Client: A leucine sits in the middle of the site on my target, a sensory box sensor histidine kinase/response regulator from Sagittula, possibly just one domain of it.

The target sequence: MPDKRVLIVDDNADLARLMAEICRVLGHDALVAQDLNSGLEALTAGPRVALTLVDVSLPGGRNGFDFVDQARAIQPDLVYALMSGLGSSAERPAHHEDTTVLQKPIPMDQLKAILGGLKKAP

My starting 68-residue minibinder: SESEEDEEALEKLWEIFQEMGDMSPEEFEKKVMEILEEYGKDSPVVKRLVKIIIQIFRRQRRRRRRRQ

Predicted complex (target, then binder):
């Protein structure tokens, strides 16, 4: 299970805690970060992260697309998904037109599908 | 198995989470207490999830009152 760890980046601490606990019930260790910089620190300081779930809206005028761009520079094979109350309608940069943006709250079957894909990774 | 019961409770709690914005406090309490009674006796995970969901419900109600 350690190579299937999830990082959740969301400034809503209660939601992030709930999502982390859900991941753990589904068999995945989970870390929480509340802003872009602490999220990047979690990627470098701890055990390898297999999936990042990151809110499009982050503190300080930052956004989840900026986080993913920087996170992929640290870990190019990182699997990620954005989360937004607007879902796929979230405004996004052109280079992220094909990036997955899940609707918050994330449907359980979508979360299970994403986590299940980690177990099947070659 | 134990993980199957935890997953069943999780799905019911997730449904409550999605709908709790439309629930009265009385409806919310009834639903979470039913889950605790059915699943919580032998599951620290279920107890922990219920605690988190109660905290979120309370925060959401405070946000609505401030925006009014």
């Amino acid at each position: 299970m350690p190579d299937k760890r999830v990082l959740i980046v969301d400034d809503n601490a209660d939601l992030a805690r709930l999502m982390a606990e859900i991941c753990r019930v589904l068999g995945h260790d989970a870390l929480v970060a509340q802003d872009l910089n602490s999220g990047l620190e979690a990627l470098t300081a701890g055990p390898r992260v297999a999936l990042t779930l990151v809110d499009v809206s982050l503190p300080g005028g930052r956004n989840g697309f900026d986080f993913v761009d920087q996170a992929r520079a640290i870990q190019p094979d990182l699997v990620y998904a954005l989360m937004s109350g607007l879902g796929s309608s979230a405004e996004r940069p052109a280079h992220h037109e094909d990036t997955t943006v899940l609707q918050k709250p994330i449907p359980m079957d979508q979360l299970k599908a994403i986590l299940g894909g980690l177990k099947k990774a070659p | 198995s134990e993980s199957e019961e935890d997953e069943e409770a999780l799905e019911k709690l997730w449904e409550i989470f999605q709908e709790m914005g439309d629930m009265s406090p009385e409806e919310f309490e009834k639903k979470v207490m039913e889950i605790l009674e059915e699943y919580g006796k032998d599951s620290p995970v279920v107890k922990r999830l219920v605690k988190i969901i109660i905290q979120i419900f309370r925060r959401q109600r405070r946000r609505r009152r401030r925006r009014q």

What surrounds that leucine?

Consultant: Target Leu18 belongs to a hydrophobic patch edged with charges, which binder helices 1 and 3 cover. All structures here are computed, and outcomes reflect predicted interface quality rather than measured affinity.

Client: Leu10Ile, Ile52Asp, Ile56Asn and Arg63His on the binder: good idea or bad idea? Leu10 rests on target Ile22, Val25, Leu26 and Met108, both isoleucines reach target Leu18, and Arg63 grazes target Asn12.

Consultant: Bad idea; predicted binding drops. Ile10 keeps only target Ile22 and Val25, Asp52 and His63 make no steady contact, and Asn56 touches only target Asp14. Polar side chains probably suit the Leu18 patch poorly.

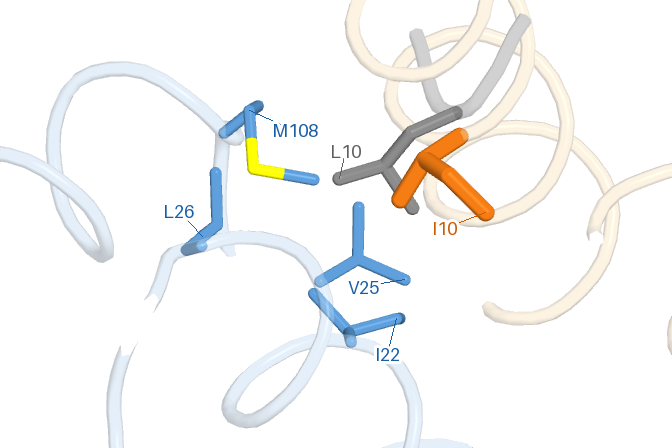
Leu10Ile beside target Ile22, Val25, Leu26 and Met108, with the old side chain gray, the new one orange and target residues blue. These views use one predicted model apiece and draw its polar contacts as dashes; the description keeps to bonds found in a majority of the models.

Client: Is binding impaired by Ile56Leu? Ile56 lies against target Asp14 and Leu18.

Consultant: No, it's predicted to be preserved. Leucine keeps both and adds target Leu15, a similar hydrophobic fit with no clear advantage. The starting design stays.

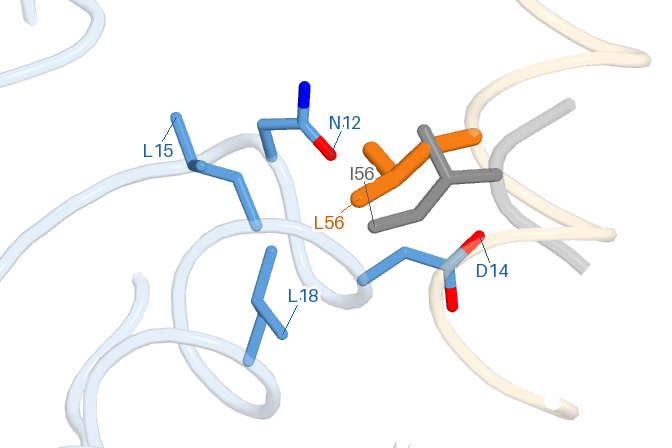
Ile56Leu near target Asp14, Leu15 and Leu18.

Client: Do Asp6Val, Trp14Gly, Ile53Leu and Ile56Met weaken the interaction? Asp6 has no steady partner, and both isoleucines touch target Leu18. Trp14 covers target Leu18, Ile22, Pro105, Ile106 and Met108, hydrogen-bonding to Ile106's backbone.

Consultant: Yes, in the model they do. Val6 finds target Val25 and Met56 adds target Leu15, but Gly14 and Leu53 hardly reach the target. Glycine may also destabilize helix 1, though no single change is isolated.

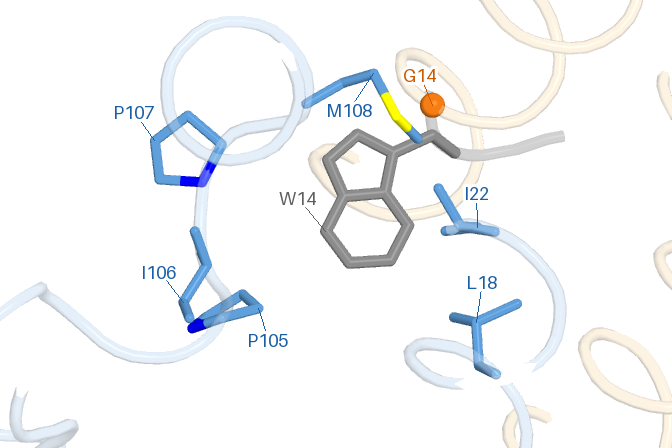
Trp14Gly near target Ile22, Pro105, Ile106 and Met108.

Client: Leu10Phe, Val45Ile, Arg48Gly and Ile52Val: good idea or bad? Leu10 and Val45 share target Val25, Arg48 forms a salt bridge with target Glu21, and Ile52 touches target Arg17, Leu18 and Glu21.

Consultant: Bad idea; predicted binding falls sharply, and the mutant has no reliable placement. Losing the salt bridge while reshaping hydrophobic contacts may be too much at once.

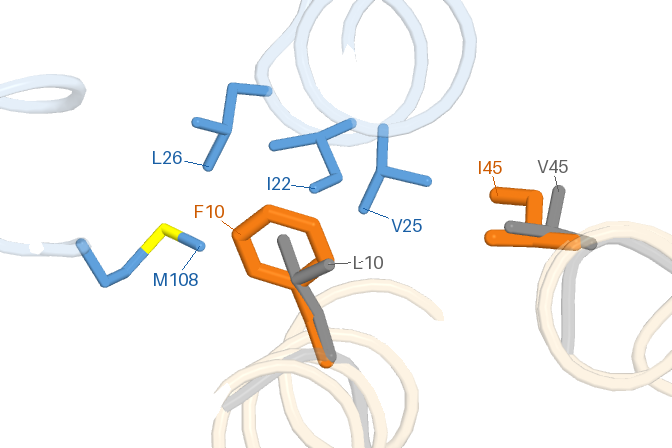
Leu10Phe and Val45Ile laid onto the earlier pose, near target Ile22, Val25, Leu26 and Met108.

Client: Is binding impaired by Asp6Leu, Leu10Phe, Trp14Thr and Ile52Tyr? Asp6 is free, while the others cover the patch around target Leu18 and Ile22.

Consultant: Yes, impaired in the prediction, and the binder docks differently. Leu6 takes target Ile22 and Val25, Phe10 keeps only target Met108, Thr14 brushes target Pro107, and Tyr52 reaches target Leu15, Leu18 and Pro105. The redistributed bulk probably fits the original arrangement poorly.

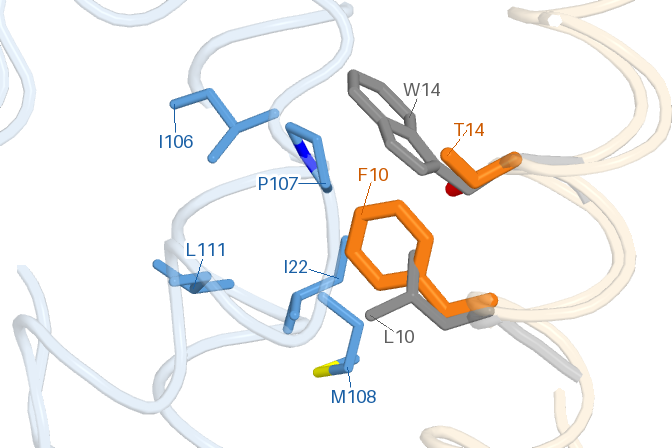
Trp14Thr and Leu10Phe near target Ile22, Pro107 and Met108, with the old binder laid onto the new pose.

Client: Do Leu10Gln, Glu11Tyr, Arg48Phe and Ile53Met weaken the interaction? Leu10 and Ile53 sit on the hydrophobic patch, while Glu11 and Arg48 pair with target Lys112 and Glu21.

Consultant: Yes, severely: the prediction finds no convincing complex. Removing two salt bridges and putting a polar group on the patch could each contribute.

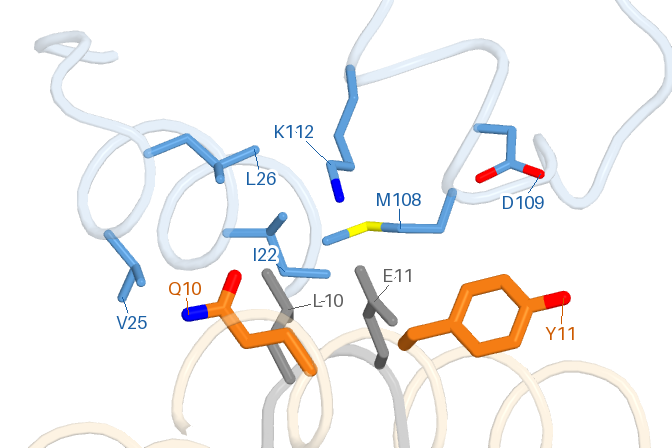
Leu10Gln and Glu11Tyr near target Ile22, Met108 and Lys112.

Client: Asp6Glu: good idea or bad? Asp6 holds no lasting contact with the target.

Consultant: Neither, really. Predicted binding holds steady. The longer acid finds no partner either, which probably explains it.

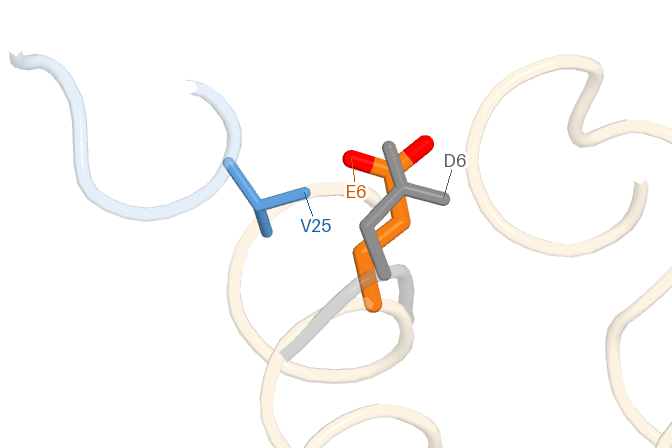
Asp6Glu near target Val25.

Client: Is binding impaired by Trp14Phe, Arg48Leu, Ile53Trp and Ile56Arg? Trp14 bonds to target Ile106, Arg48 pairs with target Glu21, and both isoleucines touch target Leu18.

Consultant: Yes, it's predicted to suffer, and the pose shifts. Phe14 spreads to target Leu15, Met19 and Leu111 without the hydrogen bond. Leu48 cannot form the salt bridge, Trp53 loses contact, and Arg56 pairs with target Asp14 but leaves Leu18. The new contacts apparently don't repay the losses.

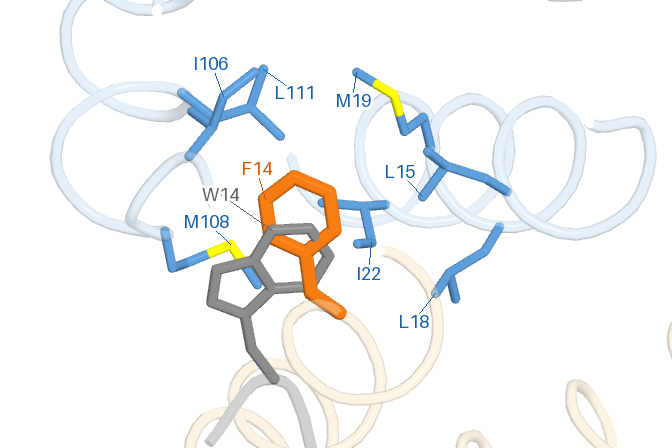
Trp14Phe among target Leu15, Met19, Ile22, Ile106, Met108 and Leu111.

Client: Do Trp14Leu, Phe17Val, Leu49Trp and Arg59Tyr weaken the interaction? Trp14 spans the patch, Phe17 covers target Leu15, Leu18 and Pro105, Leu49 only skims the target, and Arg59 pairs with target Asp14.

Consultant: Yes, the modelled interaction weakens. Leu14 keeps target Ile22 and Met108, Val17 keeps just target Pro105, Trp49 meets target Val25, and Tyr59 loses the salt bridge. Thinner cover over target Leu18 and the lost charge pair are plausible causes.

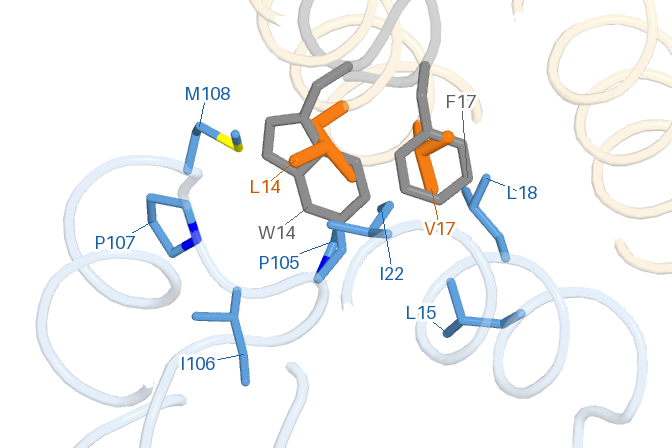
Trp14Leu and Phe17Val near target Leu15, Leu18, Ile22 and Pro105.

Client: Glu7Ile, Trp14Ile, Val45Met and Gln55His: good idea or bad? Glu7 grazes target Leu26 and Lys112, Trp14 spans the patch, Val45 touches target Val25, and Gln55 hydrogen-bonds to target Arg17.

Consultant: Bad idea; computed binding drops. Ile7 skims target Val25 and Met45 stays on it, while His55 bonds to target Asp14 instead. Ile14 keeps target Ile22 and Met108, but it and binder Ile53 both leave target Leu18, which may contribute.

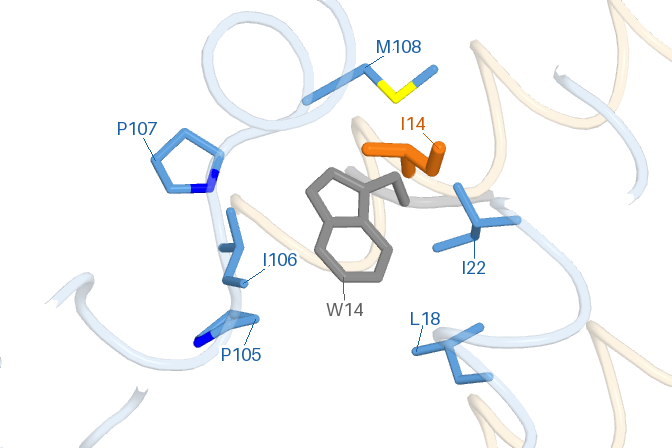
Trp14Ile near target Leu18, Ile22, Ile106 and Met108.

Client: Is binding impaired by Leu10His, Glu11Lys, Gln55Leu and Arg59Glu? Leu10 sits on the patch, and the others engage target Lys112, Arg17 and Asp14, respectively.

Consultant: Yes, heavily in the prediction, with no dependable docking. Both charge reversals would turn attraction into repulsion, a likely part of the cost.

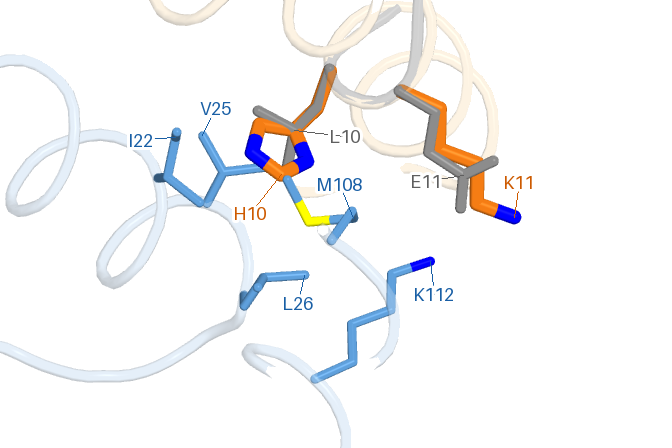
Leu10His and Glu11Lys laid onto the earlier pose, near target Ile22, Met108 and Lys112.

Client: Does Trp14Asn alone weaken the interaction? Trp14 has that broad contact from target Leu18 to Met108, plus the backbone hydrogen bond.

Consultant: No, the predicted interaction is essentially unaffected. Asn14 touches only target Met108, and binder Gln18 leaves target Pro105, so the contacts don't explain it. This cautions against blaming the earlier declines simply on losing tryptophan.

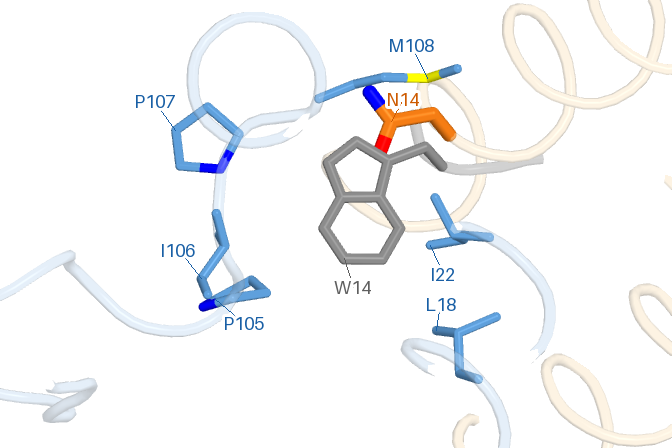
Trp14Asn near target Leu18, Pro105, Ile106 and Met108.

Client: Arg48Lys: good idea or bad? Arg48 lies against target Glu21 and pairs with its charge.

Consultant: Neither; predicted binding holds steady. Lysine keeps the salt bridge, though it comes close to positively charged target Arg24. Either basic side chain seems adequate.

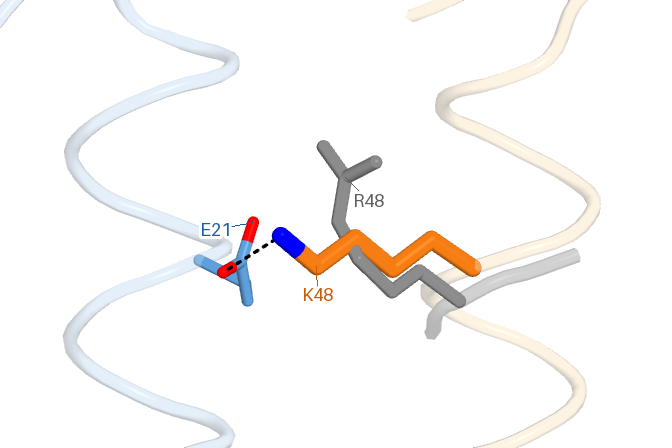
Arg48Lys beside target Glu21.

Client: Is binding impaired by Arg63Tyr? Arg63 just brushes target Asn12.

Consultant: No, the model preserves it. Tyrosine makes no stable contact, and binder Gln18 slips off target Pro105. Position 63 is probably too peripheral to matter much.

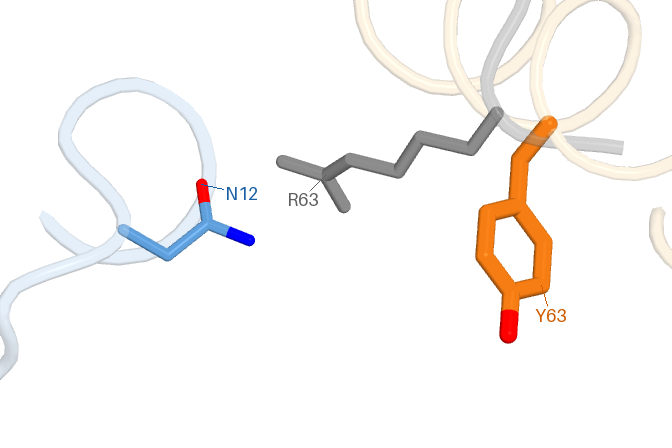
Arg63Tyr near target Asn12.

Client: Do Leu10His, Phe17Tyr, Arg48Glu and Arg59Met weaken the interaction? The first two cover the hydrophobic patch, and the arginines pair with target Glu21 and Asp14.

Consultant: Yes, greatly by prediction, leaving no trustworthy pose. Neither salt bridge can form, and Glu48 would face another acid. The more polar residues on the patch may add to that.

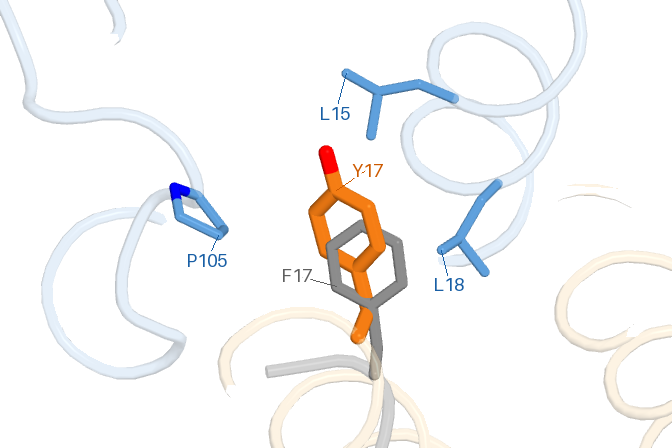
Phe17Tyr near target Leu15, Leu18 and Pro105.

Client: Asp6Pro, Glu11Thr, Ile56Leu and Arg63Tyr: good idea or bad? Asp6 and Arg63 touch little or nothing, Glu11 pairs with target Lys112, and Ile56 meets target Asp14 and Leu18.

Consultant: Bad idea; modelled binding drops. Leu56 keeps its partners and Tyr63 has none, while Pro6 and Thr11 merely graze the target. Ile56Leu and Arg63Tyr are each neutral alone, so suspicion falls on the lost salt bridge or proline disturbing helix 1.

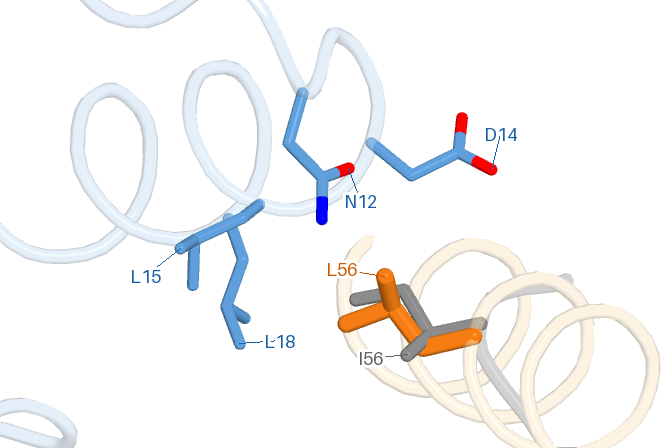
Ile56Leu near target Asp14, Leu15 and Leu18.

Client: Is binding impaired by Trp14Tyr? Trp14 touches target Leu18, Ile22, Pro105, Ile106 and Met108, and bonds to Ile106's backbone.

Consultant: Not at all; it's predicted to be greatly enhanced, and this becomes the best design so far. Tyrosine keeps target Ile22, Ile106, Met108 and the hydrogen bond. Its smaller ring and hydroxyl may fit that backbone more comfortably, although the contacts alone don't explain so large a gain.

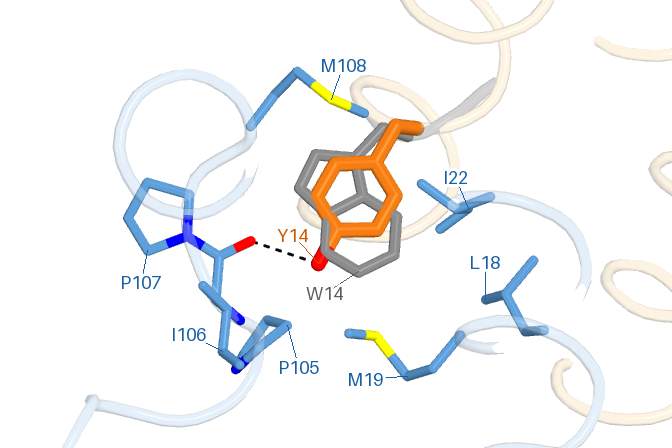
Trp14Tyr near target Ile22, Ile106 and Met108.

Client: With Tyr14 carried forward, does Ile56Leu weaken the interaction? Ile56 still touches target Asp14 and Leu18.

Consultant: No, the computed interaction is about the same. Leucine adds target Leu15, while binder Leu10 loses target Leu26. The two isomers again seem interchangeable, and the best design so far keeps Ile56.

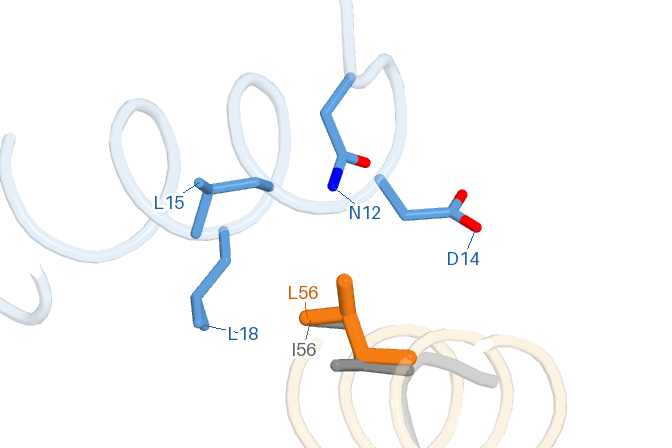
Ile56Leu near target Asn12, Asp14, Leu15 and Leu18.

Client: On that design, Glu7Arg, Leu10Ala, Gln55Arg and Ile56Leu: good idea or bad? Glu7 now touches target Leu26 and pairs with target Lys112. Leu10 and Ile56 sit on the patch, and Gln55 only skims target Asp14 and Arg17.

Consultant: Good idea; predicted affinity rises, and all four are kept. Arg7 retains target Leu26 but loses the salt bridge, Ala10 touches only target Val25, and Leu56 adds target Leu15. Arg55 takes over from binder Arg59 in pairing with target Asp14, despite target Arg17 nearby. Binder Tyr14 also gains target Leu18. Perhaps alanine lets the helix settle, or the new pairing helps; the changes can't be credited separately.

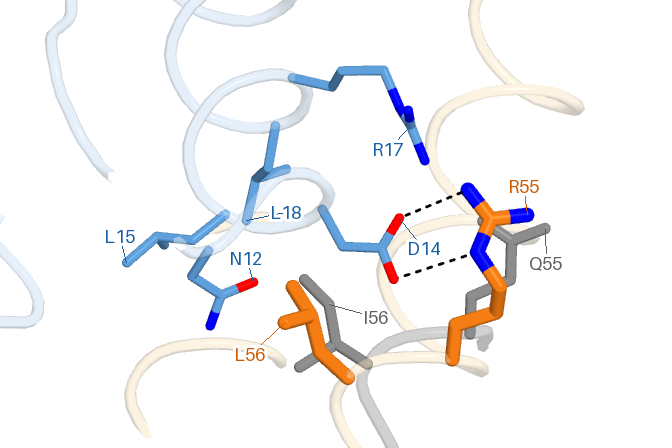
Ile56Leu and Gln55Arg near target Asp14, Leu15, Arg17 and Leu18.

Client: Which design is best overall?

Consultant: That last mutant, carrying Glu7Arg, Leu10Ala, Trp14Tyr, Gln55Arg and Ile56Leu. Its interface is confidently modelled and predicted to be far better than the starting one.

Its sequence: SESEEDREAAEKLYEIFQEMGDMSPEEFEKKVMEILEEYGKDSPVVKRLVKIIIRLFRRQRRRRRRRQ

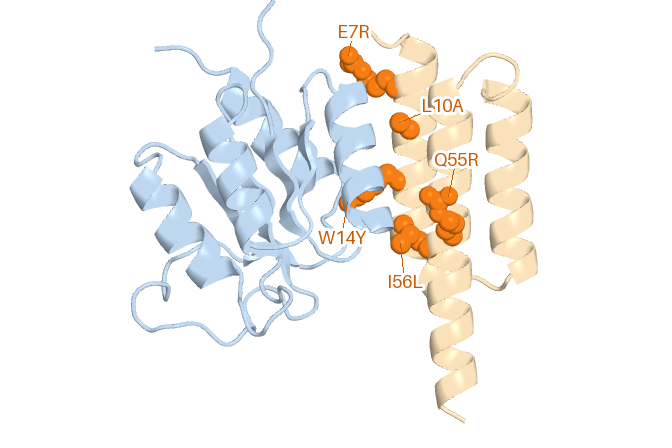
The final complex, with the target pale blue, the binder pale orange and side chains differing from the start as orange spheres.

Client: So what does this target want from a binder?

Consultant: The predictions most clearly favor tyrosine at binder position 14, lying against target Ile22 and Met108 and hydrogen-bonding to the backbone of target Ile106. They also favor hydrophobic cover around target Leu15 and Leu18, from binder Phe17, Ile52, Ile53 and either leucine or isoleucine at 56.

At the edges, they favor matched charges: binder Glu11 for target Lys112, arginine or lysine at binder 48 for target Glu21, and arginine at binder 55 or 59 for target Asp14. Binder position 10 can be as small as alanine, at least in the final combination, and positions 6 and 63 tolerate the single changes tried.

They disfavor reversing those charges, making the cover over target Leu18 polar, and putting glycine or proline into the contacting helices, though those warnings come from mutants with several changes at once.